Researcher: The target is biotin--[acetyl-CoA-carboxylase] ligase from Aquimarina: MKIIKVDAIPSTNSFLKEVLRNKSITNPTCVWAKTQTDGKGQRGTTWVTEAGKNLTFSAFFFVNEEIGRAAFVLNMLTALTVKNVLEKYNLPQLRIKWPNDILSVNKKIGGILIESSYQNGVLSETVIGIGLNVNQEDFSNLPKASSVKNILGISLSLEELLMQILASLEEFLENYTSKDFIKVKQNFENAMFRYKKPSTFVVQDKEFVGIIQGVTDNGLLLVLEEDDCINTYDLKQIELKY
The starting design is a 64-residue minibinder: SSSKDPVLHFKIDLGKTSEENLDEYLEKLEKSDADIVELNFPGNPTEEQIELIKAIYRAFIEKN
How does it sit?

Modeller: Its second strand pairs with the target's N-terminal strand, through backbone hydrogen bonds from binder D35, V37 and L39 to target I3, K5 and D7. Its second helix places Y57 among target I4, F15, L16, V19, T29 and V31. All structures and outcomes here are computed and may not reflect real binding.

Researcher: Briefly, V7S/H9N/I61D and binding?

Modeller: Predicted to impair it. D61 gains hydrogen bonds to target T26 and N27, but the smaller S7 and N9 give up packing on target M163 and a hydrogen bond to E159. The starting design remains the parent, the base for further changes.

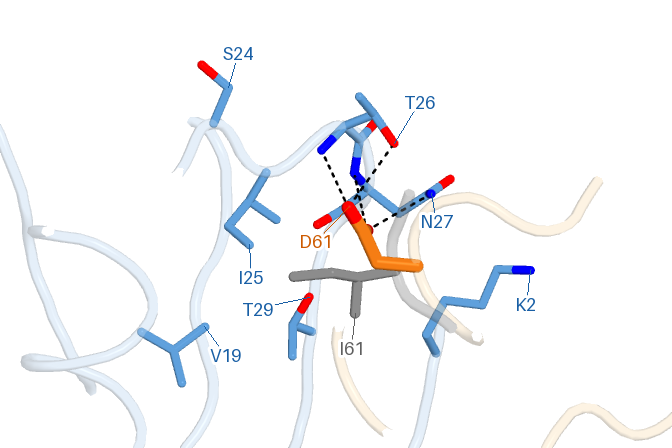
I61D near target I25, T26 and N27, with the old side chain gray, the new one orange and target residues blue. In every panel, a dashed line is a polar contact in that particular model; only those that persist from model to model count as bonds in the text.

Researcher: Summarise the binding consequence of F41T/Y57F/R58I.

Modeller: Enhanced binding is predicted, and this variant becomes the parent. F57 loses tyrosine's hydrogen bonds but keeps its packing, which plausibly suits these mostly nonpolar surroundings. I58 still touches target V19 and removes a positive charge beside target K23. T41 keeps the backbone bond to target D7. No change can be credited alone.

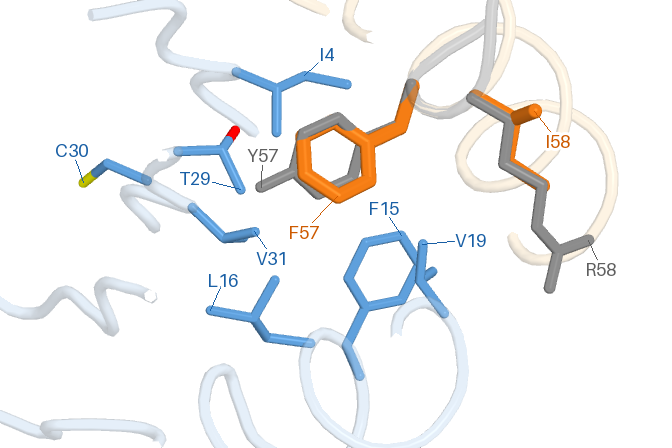
Y57F and R58I with target I4, F15, V19 and T29.

Researcher: Is L39H/F57Y/F60M predicted to improve on the parent?

Modeller: No, it is a large step backward. Polar H39 loses contact with target V6, and M60 loses target I3 and the backbone bond to K2. Y57 regains its hydrogen bond to target T29, evidently without compensating.

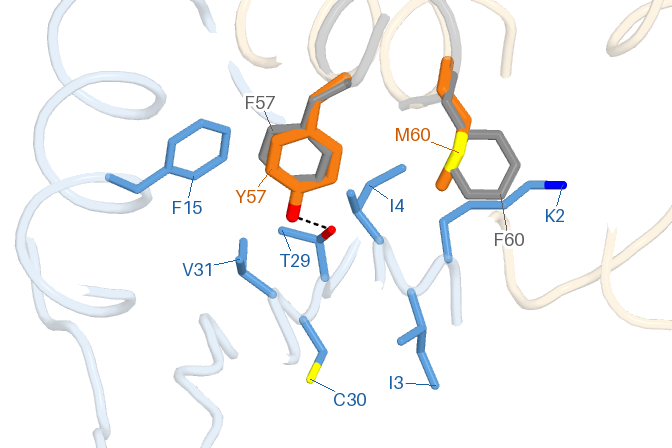
F57Y and F60M with target K2, I4 and T29.

Researcher: Tell me what I36M/F57H/F60L does to affinity.

Modeller: It leaves predicted affinity about unchanged, so the parent stays. H57 hydrogen-bonds to target T29 but packs only against I4 and F15. The longer M36 reaches target W32, and L60 still touches target K2 and I3. Gains and losses may cancel.

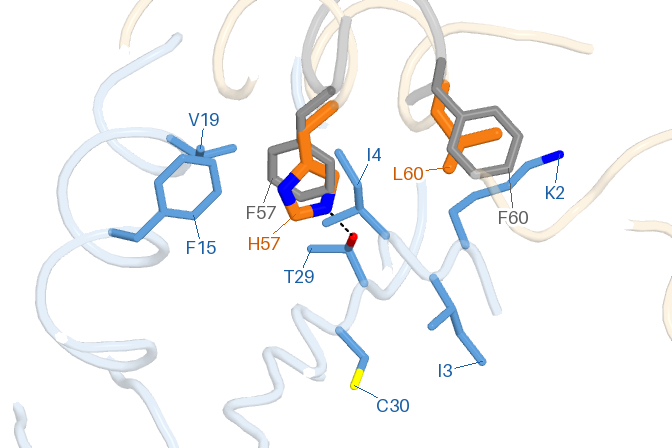
F57H and F60L with target K2, I4, F15 and T29.

Researcher: Is I36M/N40S/K54R predicted to strengthen or weaken binding?

Modeller: Neither, and the parent stays. M36 adds contact with target K5 and W32, while S40 loses the hydrogen bond to target D7 and R54 the salt bridge to target E18.

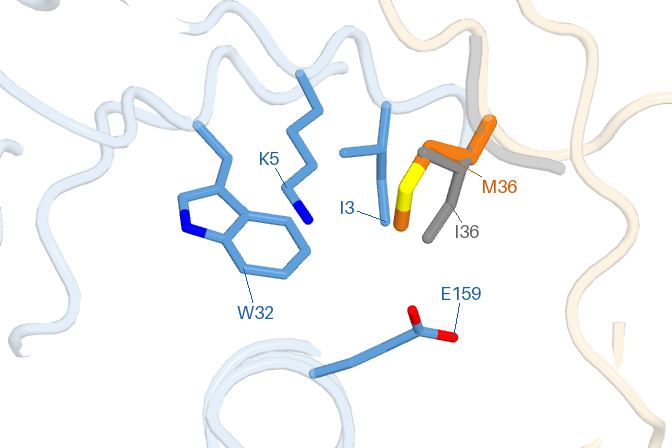
I36M with target I3, K5, W32 and E159.

Researcher: Is I36M/E38D/F60L a gain-of-affinity variant?

Modeller: Yes, predicted affinity improves, making this the new parent. The shorter D38 forms a salt bridge with target K5, which M36 also touches along with I3 and W32. L60 retains only target K2, while binder D35 gains a salt bridge to it. Pairing acids with these lysines may be what helps, though E38D is not isolated.

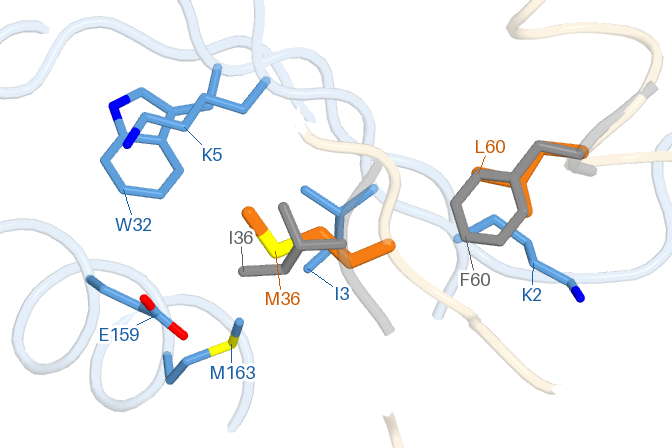
I36M and F60L with target K2, I3, K5 and W32.

Researcher: What about M36V/V37M/F57L and binding?

Modeller: Predicted to impair it, so the parent stays. M37 adds packing on target I4, but the short V36 loses target K5 and W32, and binder D38 loses its salt bridge. L57 no longer reaches target K2, I3, C30 or V31, suggesting that leucine fills this space less well than a ring.

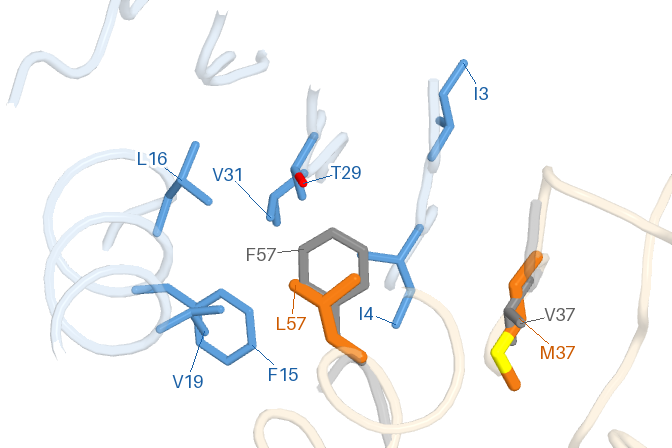
F57L and V37M with target I4, F15, V19 and V31.

Researcher: What is the consequence of V37Q/L39Y/E62Y?

Modeller: Greatly reduced binding is predicted, with no reliable placement on the target. In the parent, V37 and L39 pair with the target strand, L39 rests against target I4 and V6, and E62 hydrogen-bonds to target N22. Larger, more polar side chains may disturb the pairing, but that is inference.

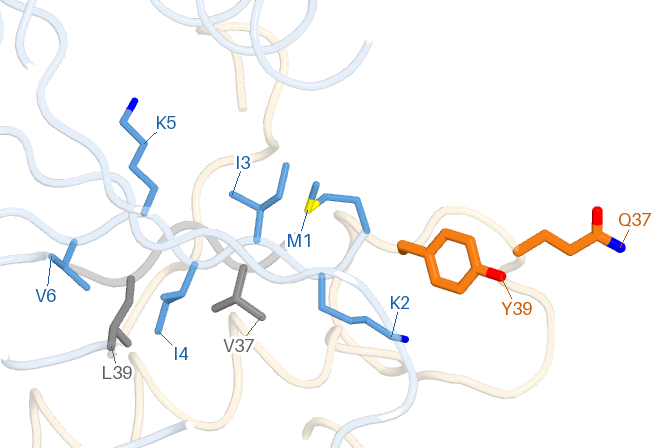
L39Y and V37Q laid onto the parent's pose, beside target I3, I4, K5 and V6.

Researcher: Would L39N/I50D/F57Y be an improvement on the parent?

Modeller: No, the prediction is far worse, and the binder's position is uncertain. The parent's L39, I50 and F57 cover target V6, P10 and F15 respectively. Making all three more polar probably removes much of the hydrophobic incentive to associate.

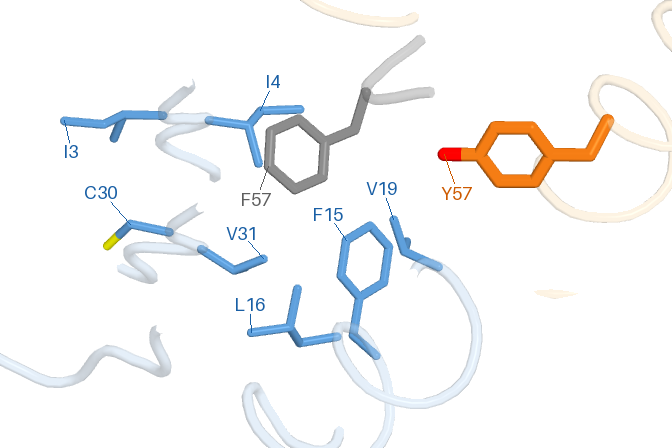
F57Y laid onto the parent's pose, among target I4, F15, V19 and V31.

Researcher: What does A34V/N40E/K54A do to affinity?

Modeller: Predicted affinity is about level, and the parent stays. Binder positions 34 and 40 only graze the target, before and after. A54 keeps target F15 but loses V19 and the salt bridge to E18. That bridge may be dispensable, or offset by a new one between binder E62 and target K23.

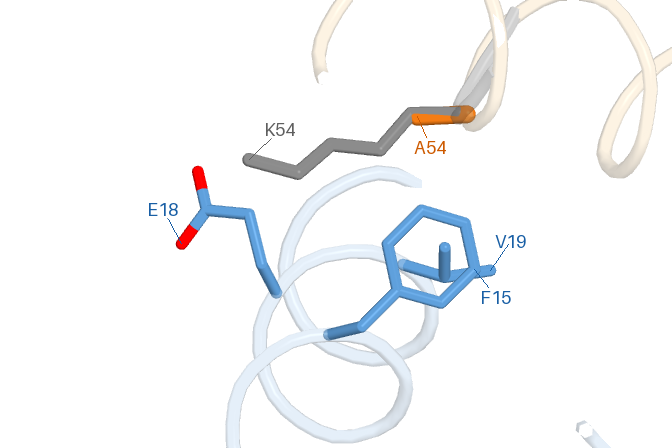
K54A with target F15, E18 and V19.

Researcher: Does A34E/I53P/K54R strengthen or weaken binding?

Modeller: It is predicted to weaken it, so the parent stays. E34 makes no lasting contact, R54 loses the bridge to target E18, and binder D38 loses its bridge to target K5. P53 still touches target F15, but proline lacks the backbone NH that a helix uses and may distort this one.

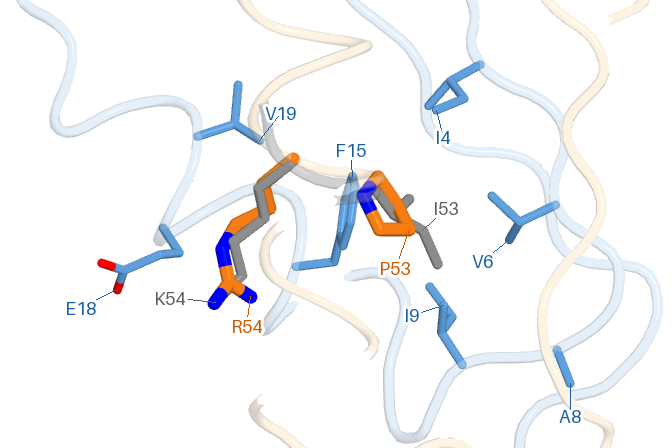
K54R and I53P with target F15, E18 and V19.

Researcher: Does P45M/I56M/N64H gain affinity?

Modeller: No, predicted affinity falls, and the parent stays. M45 loses most of proline's packing on target A8 and may loosen the binder's loop. Binder positions 56 and 64 hardly engage the target either way, so the contacts explain little.

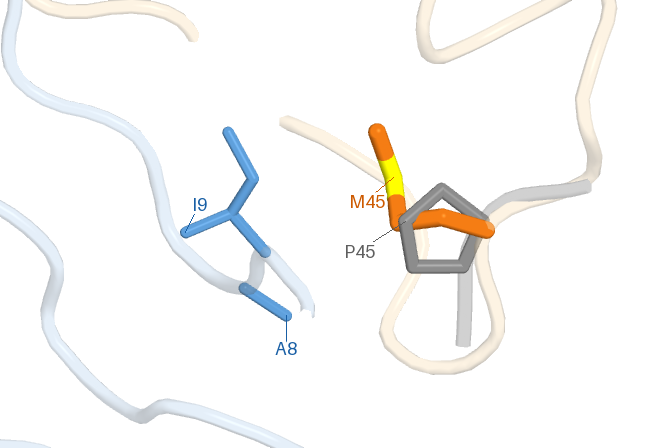
P45M with target A8 and I9.

Researcher: And M36F/L60F/I61W, briefly?

Modeller: Predicted to impair binding, so it is not kept. The rings reach further: F36 to target M163, F60 to I3, and W61 to V19 and L20. However, binder D35 and D38 lose their salt bridges to target K2 and K5, perhaps because the bulk shifts the fit.

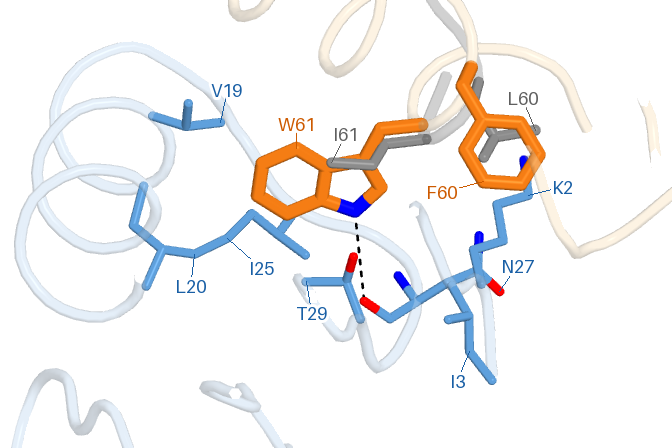
I61W and L60F with target K2, I3, V19, L20 and I25.

Researcher: Summarise the effect of A34H/M36F/V37N.

Modeller: Sharply reduced binding is predicted, and no dependable complex emerges. The parent's A34 only brushes target K2, but M36 covers target I3, K5 and W32, and V37 supplies backbone pairing. Asparagine favors strands less than valine does, which could undermine that pairing.

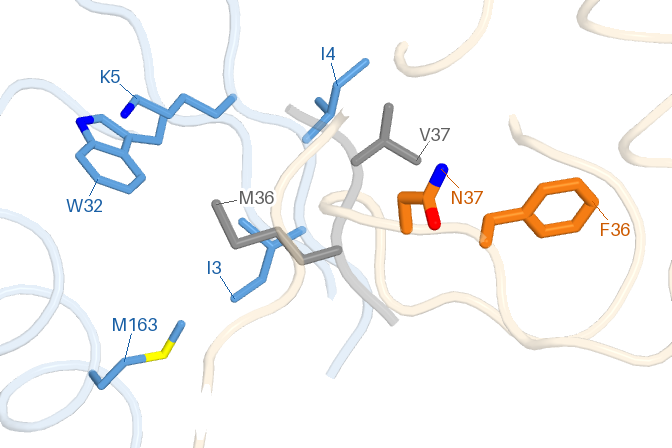
M36F and V37N laid onto the parent's pose, near target I3, K5 and W32.

Researcher: Is D38E/T41N/L60F expected to improve on the parent?

Modeller: No, it is a large predicted setback. E38 loses the bridge to target K5 and lies near the like-charged target E159. N41 keeps its hydrogen bonds but loses packing on target V6. F60 adds a backbone bond to target K2, while binder D35 loses its bridge there. The lost charge pairs may contribute.

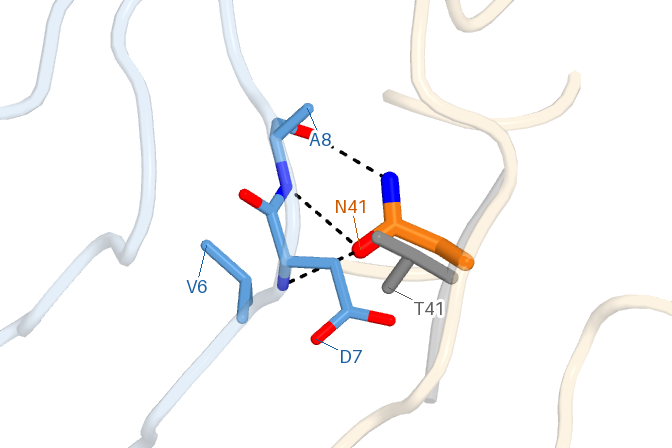
T41N with target V6, D7 and A8.

Researcher: Which design is best overall?

Modeller: The parent carrying I36M/E38D/F41T/Y57F/R58I/F60L, predicted to bind far better than the start, with a confidently modelled interface.
Its sequence is: SSSKDPVLHFKIDLGKTSEENLDEYLEKLEKSDADMVDLNTPGNPTEEQIELIKAIFIALIEKN

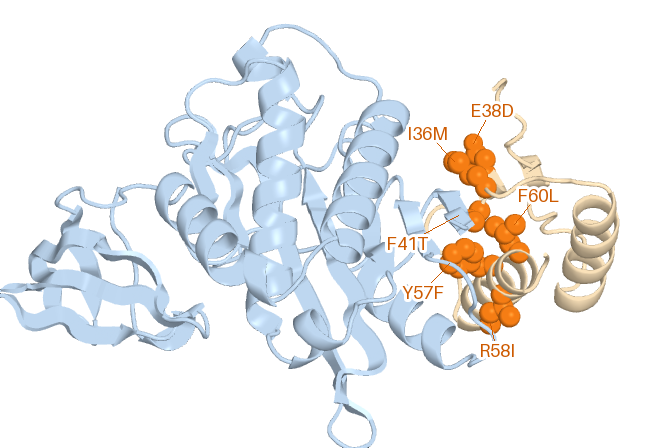
The final complex, with the target pale blue, the binder pale orange and side chains that differ from the start as orange spheres.

Researcher: What does this target want from a binder?

Modeller: The predictions favor a strand paired with target I3 and K5, with valine at binder position 37 and leucine at 39. Around it, they favor flexible, nonpolar M36 against target W32, aspartates at 35 and 38 for target K2 and K5, and T41 against target V6 to A8. On the helix, they favor phenylalanine at 57 amid target I4, F15, V19 and V31, supported by aliphatic residues at 50, 53, 60 and 61. Binder positions 40 and 54 look more tolerant.

Because changes come in groups, individual roles remain inferred. The predictions argue against polar residues at 37 or 39, proline within the helix, and added bulk that costs the salt bridges to target K2 and K5.